# Reshaping a nanobody against an archaeal DUF3795 protein

The starting design is a 122-residue nanobody that sets all three CDR loops against a largely helical surface of its target, a DUF3795 domain-containing protein from Archaea.

Target sequence: MAEAIAYCGLDCSKCDAFIATQTEDLERMEQIAERWTRELGAQFTAQDTVCGGCLSSRISGWCQRICLIRPCAEKRGVETCAHCSDYQCEKLERFLSDEPKAREYLEATKKSLLDTN

Starting nanobody: QVQLAESGGGLVQAGGSLRLSCAASGRTSHLTAMGWFRQAPGKERDFVAGIFTYTGYTYYADSVKGRFTITRDNYKNTLYLQMDSLKPEDTAVYYCKGVKFDHGGGFSDIVWGQGTLVTVSS

Computed backbone of the complex, before any changes:
Amino acid sequence: MAEAIAYCGLDCSKCDAFIATQTEDLERMEQIAERWTRELGAQFTAQDTVCGGCLSSRISGWCQRICLIRPCAEKRGVETCAHCSDYQCEKLERFLSDEPKAREYLEATKKSLLDTN
Amino acid sequence: QVQLAESGGGLVQAGGSLRLSCAASGRTSHLTAMGWFRQAPGKERDFVAGIFTYTGYTYYADSVKGRFTITRDNYKNTLYLQMDSLKPEDTAVYYCKGVKFDHGGGFSDIVWGQGTLVTVSS
Repeated sequence: MAEAIAYCGLDCSKCDAFIATQTEDLERMEQIAERWTRELGAQFTAQDTVCGGCLSSRISGWCQRICLIRPCAEKRGVETCAHCSDYQCEKLERFLSDEPKAREYLEATKKSLLDTN
Repeated sequence: QVQLAESGGGLVQAGGSLRLSCAASGRTSHLTAMGWFRQAPGKERDFVAGIFTYTGYTYYADSVKGRFTITRDNYKNTLYLQMDSLKPEDTAVYYCKGVKFDHGGGFSDIVWGQGTLVTVSS
């Protein structure tokens, strides 16, 4: 079973866009796009909600616009931010300040890496 | 908690310029996007301009493209709207908005300022 955990420790399996993509739920995609458009003002379509998860080649238009972590992790070729030599860098720490479960995941991953090496 | 306070509204002649400010206080680092909305008399609140705070990507309503510029000063925690070539149709109460994306697929924090009135006379 492939994990749905992002580079930053977020659980993609709890994201509406990921769930709608996994279930091929076109109506849910339209509803998500309408909500994003309403709250953000930017125009989103159902196509913008298609997301195969952070580690996939297709991420949602929302994630494309907001995230600085994924481009960094991909450029560095790390499995997660816990695998990065600059773990706890400024951009990650700013993100994690409001994401305790993602932080918990990365800390557990880091501890596991130290224990096995 | 985030609090937003707009300033800079006033009366200006058509063709003029005005700069709005939105001072953000509290836990502003959590906001995923900020923006400006406006409400003309008797109308619904409409989108004007937005910025994604982490990337700095900006976007605009078609009616203001090329005339308005949104910027954000992360050091001062202040959002700006530079309004140039103002038209009477731009008359509205302008509201600052901030949102935090809930990583379960929604918006877990939606904050509005109290608004600042902009009147554009012909």

Every structure and effect described here is computed, and none comes from a binding experiment. Residues are numbered sequentially along each chain, not by an antibody scheme.

CDR1 reaches the target's Ser97 and Asp98, while CDR2 lies against its Leu40, Arg65 and Ile66. CDR3 covers the target helix from Arg35 to Leu40, and all three loops meet the target's Trp62. This nanobody is our first working design, the best so far, on which mutations are made.

## Tyr57→Ile, Phe101→Trp and Phe107→His

The binder's Tyr57 grazes target Arg65, Phe101 rests on target Trp62, and Phe107 covers the target's Arg35, Trp36, Glu39 and Leu40. What happens when all three aromatics change?

Predicted stability hardly moves, so the working design stays. Ile57 settles against Arg65 and Trp101 extends to Trp36 and Leu40, but His107 only brushes Arg35, and binder Lys97 loses its salt bridge to Glu39. Gains and losses may cancel.

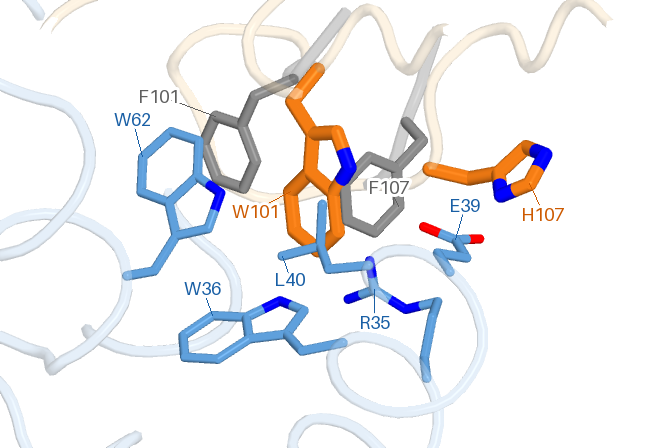
Phe101→Trp and Phe107→His near target Arg35, Trp36, Leu40 and Trp62, with old side chains gray, new ones orange and target residues blue. Throughout, dashed lines are the polar contacts of just the one model drawn; the text goes by what most predictions agree on, which may be fewer bonds.

## Tyr59→Gly, Gly105→Leu and Phe107→Lys

Binder Tyr59 hydrogen-bonds to the backbone of target Leu40, Gly105 bonds through its own backbone to target Arg35, and Phe107 lies along the same helix. How does the complex respond to replacing them?

The variant is predicted to destabilize it severely and is dropped. No reliable binding arrangement emerges, so we can only suspect that removing two rings and a flexible glycine costs too much.

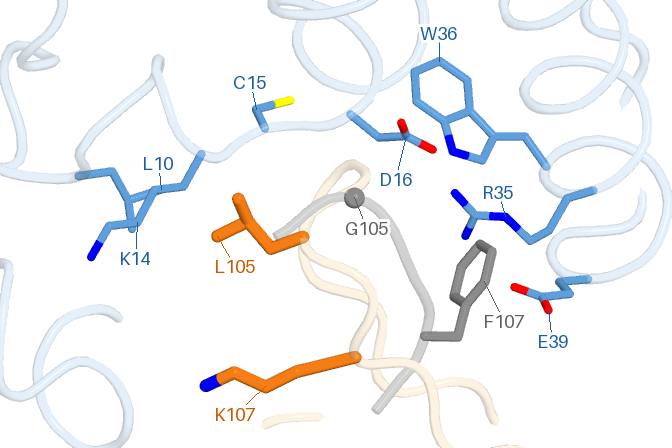
Phe107→Lys and Gly105→Leu, with target Lys14, Arg35, Trp36 and Glu39.

## Ser29→Asn

In CDR1, Ser29 just reaches target Ser97. Does a longer polar side chain make a difference?

It is expected neither to help nor to hurt, and serine stays. Asn29 only skims the target's Arg94 and Ser97, probably too lightly to matter, while binder Phe52 slips off target Trp62.

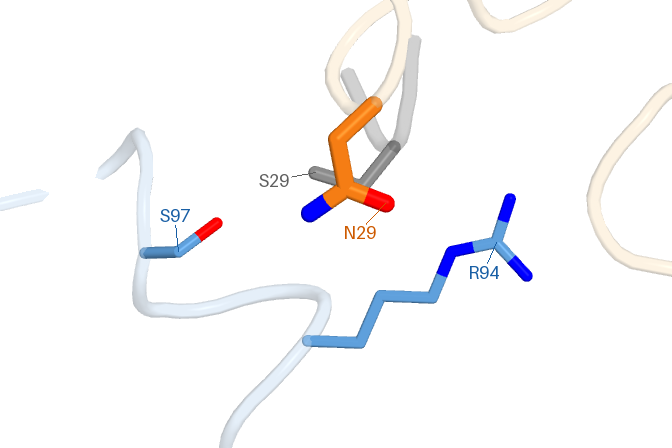
Ser29→Asn beside target Arg94 and Ser97.

## Thr32→Tyr, Phe52→Tyr and Gly106→Asn

The binder's Thr32 and Phe52 both touch target Trp62 and Ile66, with Phe52 also on Leu40 and Arg65. Gly106 grazes target Arg35. What do larger side chains do here?

Together they are predicted to stabilize the complex, and this variant becomes the working design. Both tyrosines lean on Trp62, Tyr52 keeps Arg65 and Ile66, and Asn106 edges toward the target's Lys14 to Asp16. Binder Tyr54 gains a hydrogen bond to target Arg94, though Gly105 loses its bond to Arg35. The overall fit may improve, but no single mutation can take the credit.

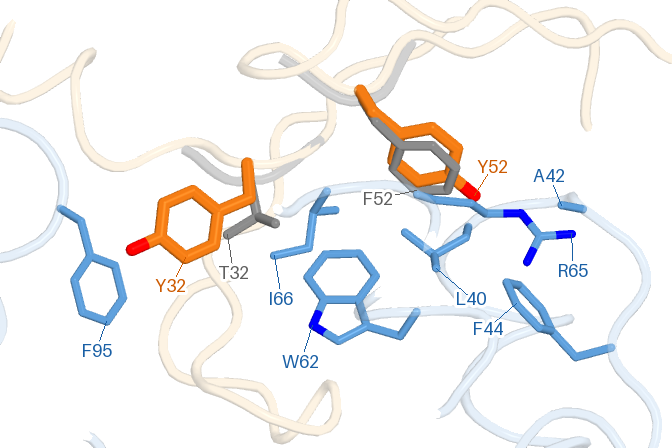
Phe52→Tyr and Thr32→Tyr around target Trp62, Arg65 and Ile66.

## Ser29→Asn in a new setting

Binder Ser29 now sits loosely by target Arg94. Does asparagine behave differently?

Again, predicted stability is essentially unchanged, and the mutation is left behind. Asn29 hydrogen-bonds to target Ser97, while binder Tyr54 trades its Arg94 bond for contact with target Phe95, plausibly an even exchange.

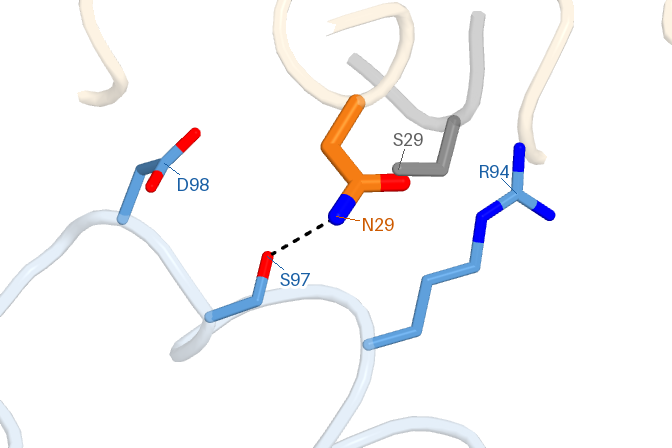
Ser29→Asn with target Arg94, Ser97 and Asp98.

## Lys97→Asn and Asn106→Ile

Binder Lys97 holds target Glu39 by a salt bridge and a hydrogen bond to its backbone. Asn106 lightly touches the target's Lys14 to Asp16 and Arg35. What follows from making both less polar?

This pair is expected to hurt badly and is discarded. The nanobody cannot be placed with confidence. Loss of the charge pair is a likely cause, although isoleucine among charged neighbors could contribute.

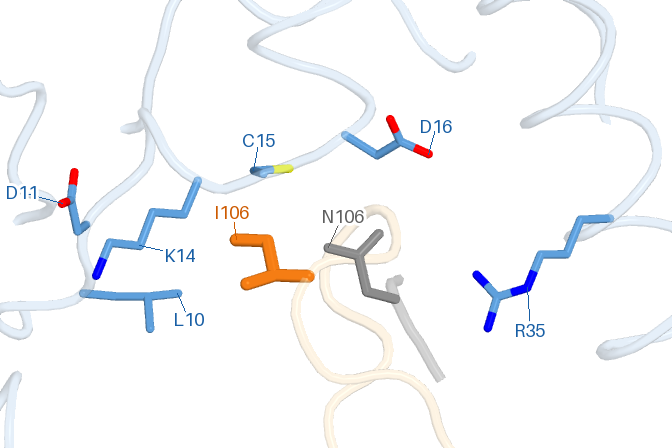
Asn106→Ile, with target Lys14, Cys15, Asp16 and Arg35.

## Tyr32→Ala, Tyr59→Arg and Phe101→His

The binder's Tyr32 touches target Trp62, Tyr59 meets target Leu40 and Ala42, and Phe101 spans Leu40 and Trp62. How does exchanging these rings play out?

It is predicted to destabilize the complex, so they stay. Ala32 contacts Trp62 and target Ile66, Arg59 retains the bond to Leu40's backbone but leaves Ala42, and His101 shifts to the target's Ile66 and Phe95. Poorer hydrophobic cover may be responsible.

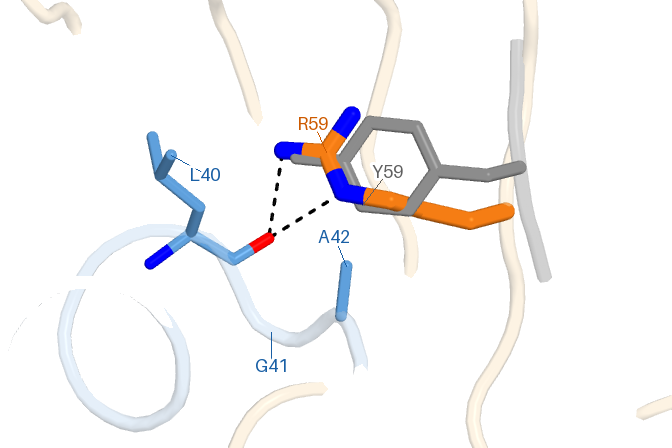
Tyr59→Arg beside target Leu40, Gly41 and Ala42.

## Gly104→Tyr

In CDR3, Gly104 lies just within reach of the target's Cys15, Trp36, Trp62 and Cys63. Is this a place for a large ring?

The mutation is expected to hurt and is not kept. Yet Tyr104 contacts the target's Leu10, Asp11, Lys14 and Cys15, and binder His103 bonds to target Glu99. These gains do not explain the result; perhaps the loop needs glycine's backbone freedom.

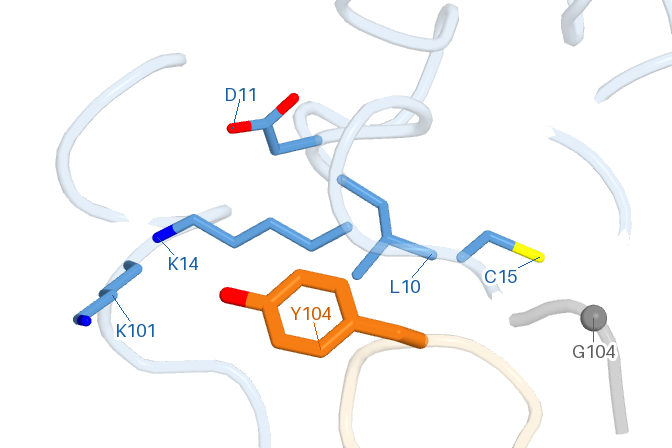
Gly104→Tyr near target Leu10, Asp11, Lys14 and Cys15, with the old binder laid onto the new pose.

## Arg27→Leu, Tyr32→Gly and Lys97→Arg

Binder Arg27 now only grazes target Asp98, Tyr32 rests on target Trp62, and Lys97 pairs with target Glu39. What if all three change while position 97 stays positive?

A large destabilization is predicted, and the working design stands. With no trustworthy placement, the cause is uncertain: arginine may not match lysine's geometry, or the CDR1 mutations may unsettle that loop.

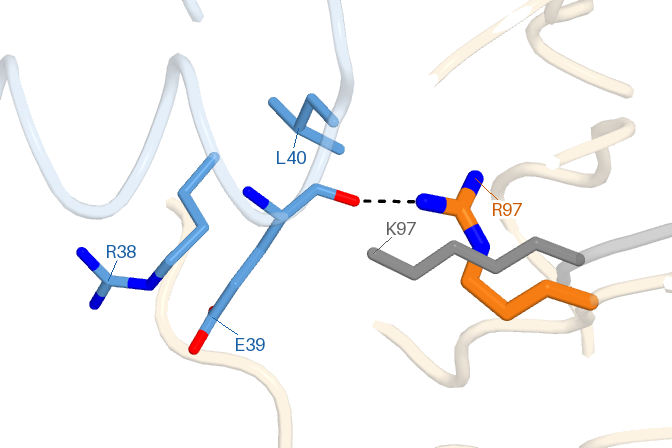
Lys97→Arg, with target Arg38, Glu39 and Leu40.

## Tyr54→Glu

In CDR2, Tyr54 lies against target Arg94 and hydrogen-bonds to it. How does an acid compare?

Glutamate is expected to help, and it joins the working design. Glu54 forms a salt bridge with Arg94 and touches target Leu68. Elsewhere, binder Ala33 meets target Trp62 and Phe101 leaves target Leu40. This mutation stands alone, so the gain is its own, most likely through charge complementarity.

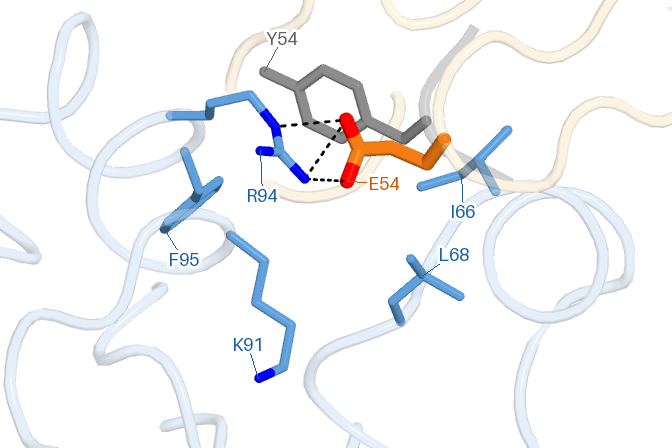
Tyr54→Glu near target Leu68, Lys91 and Arg94.

## Tyr52→Arg and Gly104→Val

Binder Tyr52 covers the target's Trp62, Arg65 and Ile66, while Gly104 brushes its Cys15 and Trp62. What do a positive charge and a branched side chain bring?

They are predicted to destabilize the complex greatly, and neither is kept. Arg52 bonds to Ile66's backbone and touches target Leu68, and Val104 meets target Leu10 and Cys15. The binder's Tyr32 and Ala33 leave Trp62, its Thr55 loses a bond to Arg65, and its Asp102 approaches target Glu99. Lost packing and charge repulsion may both contribute.

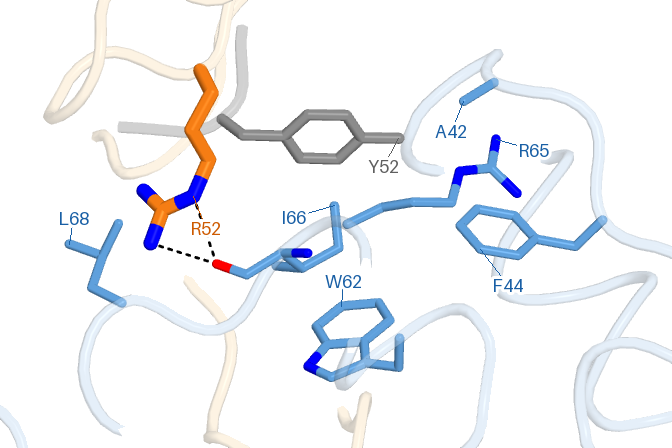
Tyr52→Arg among target Trp62, Arg65, Ile66 and Leu68.

## Arg27→Gly and Phe107→Ile

By now binder Arg27 has no lasting partner, whereas Phe107 touches the target's Trp36, Glu39, Leu40 and Trp62. What comes of shrinking both?

The variant is predicted to stabilize the complex and becomes the working design. Gly27 remains unengaged. Ile107 fits against Trp36, Glu39 and target Arg35, bonding to the last through its own backbone. The binder's Gly105 bonds to Trp36 and its Val99 and Phe101 reach Leu40, though several Trp62 contacts disappear. Isoleucine may let CDR3 sit closer, but an effect of Gly27 cannot be excluded.

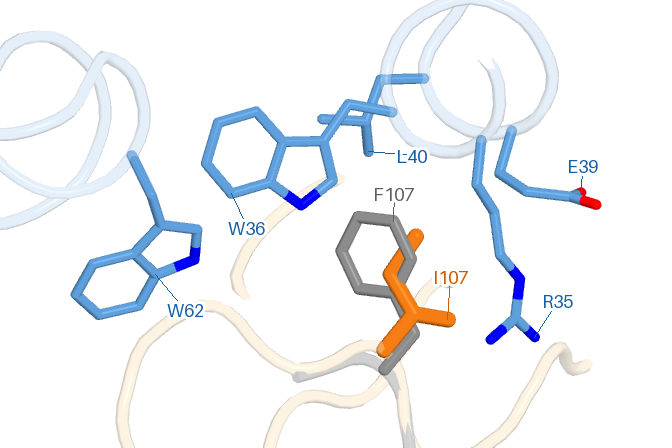
Phe107→Ile with target Arg35, Trp36, Glu39, Leu40 and Trp62.

## Gly104→Val

Binder Gly104 now skims the target's Leu10, Trp62 and Glu99. How does valine fare by itself?

It is expected to hurt, so glycine remains. Val104 contacts target Lys14 while binder His103 loses that contact. As with tyrosine, a side chain here may distort the loop.

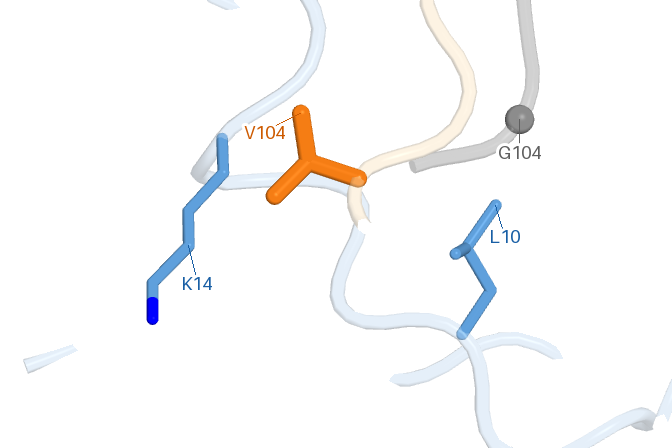
Gly104→Val near target Leu10 and Lys14, with the old binder laid onto the new pose.

## Lys97→Gly

Binder Lys97 still engages target Glu39 through charge, packing and a hydrogen bond. What does deleting its side chain do?

This alone is predicted to destabilize the complex sharply. Gly97 makes no lasting contact, and binder Phe101 moves from target Leu40 to Ile66. The lysine appears to anchor CDR3, which fits the earlier variants carrying asparagine or arginine here.

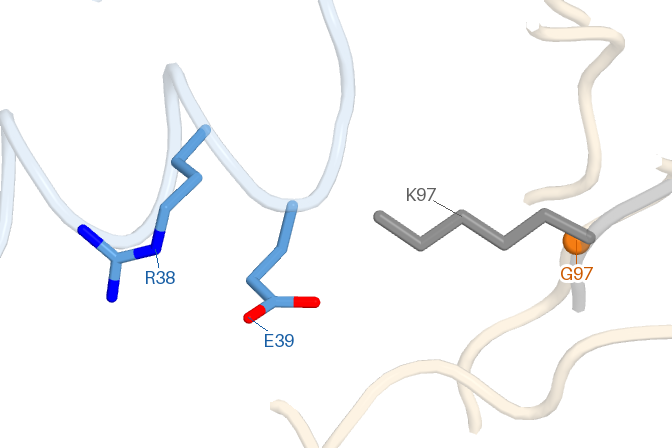
Lys97→Gly beside target Arg38 and Glu39.

## Glu54→Tyr, Asn106→Asp and Ile107→Phe

Binder Glu54 pairs with target Arg94, Asn106 now bonds to the backbone of target Lys14 and Asp16, and Ile107 lies on the target's Arg35, Trp36 and Glu39. What if two original rings return alongside a new acid?

The combination is expected to hurt greatly and is set aside. Asp106 forms a salt bridge with Arg35 in place of the backbone bonds, Tyr54 touches Arg94 without a charge pair, and Phe107 lacks isoleucine's backbone bond. The new bridge and renewed packing on target Trp62 apparently cannot repay those losses.

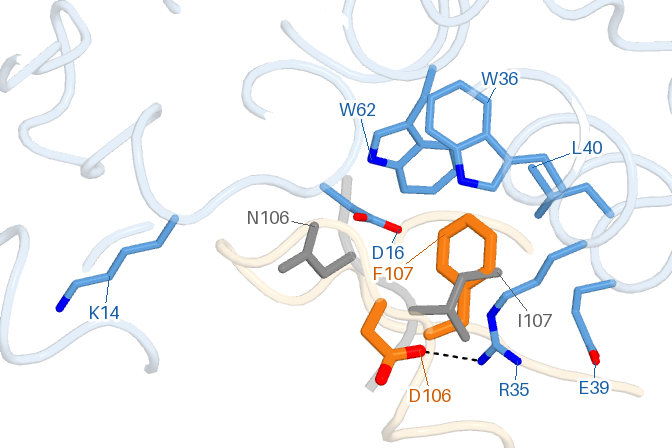
Ile107→Phe and Asn106→Asp near target Lys14, Asp16, Arg35 and Trp36.

## Tyr52→Gln, Asp102→Glu and Ile107→Glu

Binder Tyr52 rests on target Arg65 and Ile66, Asp102 grazes target Glu99, and Ile107 adjoins the target's Arg35, Trp36 and Glu39. Do flexible polar side chains suit these sites?

They are predicted to destabilize the complex heavily and are not adopted. No dependable arrangement is found, but Glu107 could repel Glu39, and Gln52 gives up an aromatic surface.

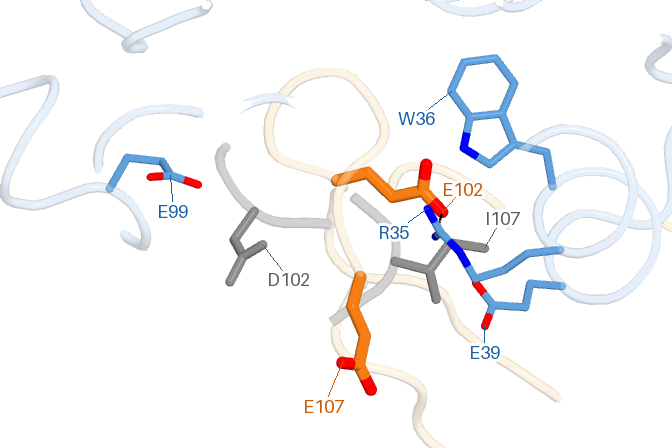
Ile107→Glu and Asp102→Glu, with target Arg35, Trp36, Glu39 and Glu99.

## What this target wants from a binder

The best design carries Arg27→Gly, Thr32→Tyr, Phe52→Tyr, Tyr54→Glu, Gly106→Asn and Phe107→Ile. Its interface is confidently modelled, and the complex is predicted to be far more stable than at the start.

Final nanobody: QVQLAESGGGLVQAGGSLRLSCAASGGTSHLYAMGWFRQAPGKERDFVAGIYTETGYTYYADSVKGRFTITRDNYKNTLYLQMDSLKPEDTAVYYCKGVKFDHGGNISDIVWGQGTLVTVSS

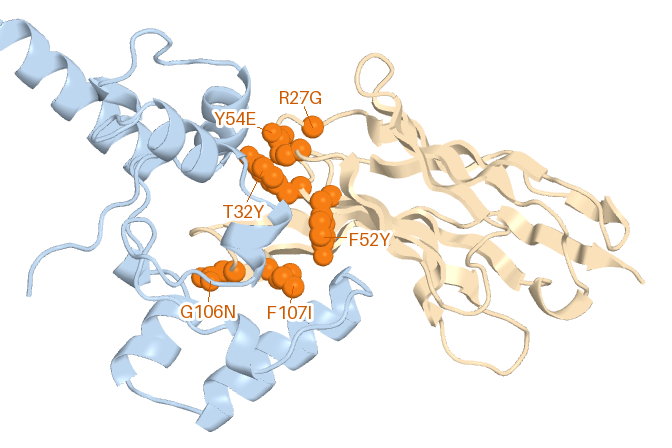
The final complex, with the target pale blue, the binder pale orange and side chains that differ from the start as orange spheres.

The predictions most clearly favor well-placed charges on the binder: Lys97 against target Glu39, and Glu54 against target Arg94. They also favor aromatics at binder positions 32, 52, 59 and 101, over the target's Leu40, Trp62, Ile66 and Phe95, although that evidence comes from combined mutations. With the same caution, they favor a compact hydrophobic residue at 107 beside target Trp36, and a neutral amide at 106 that bonds to the target's backbone.

They disfavor replacing binder Lys97 or adding bulk at Gly104, and variants with a charge at 107 fare poorly. Extra contacts do not reliably raise predicted stability, particularly when they displace existing ones.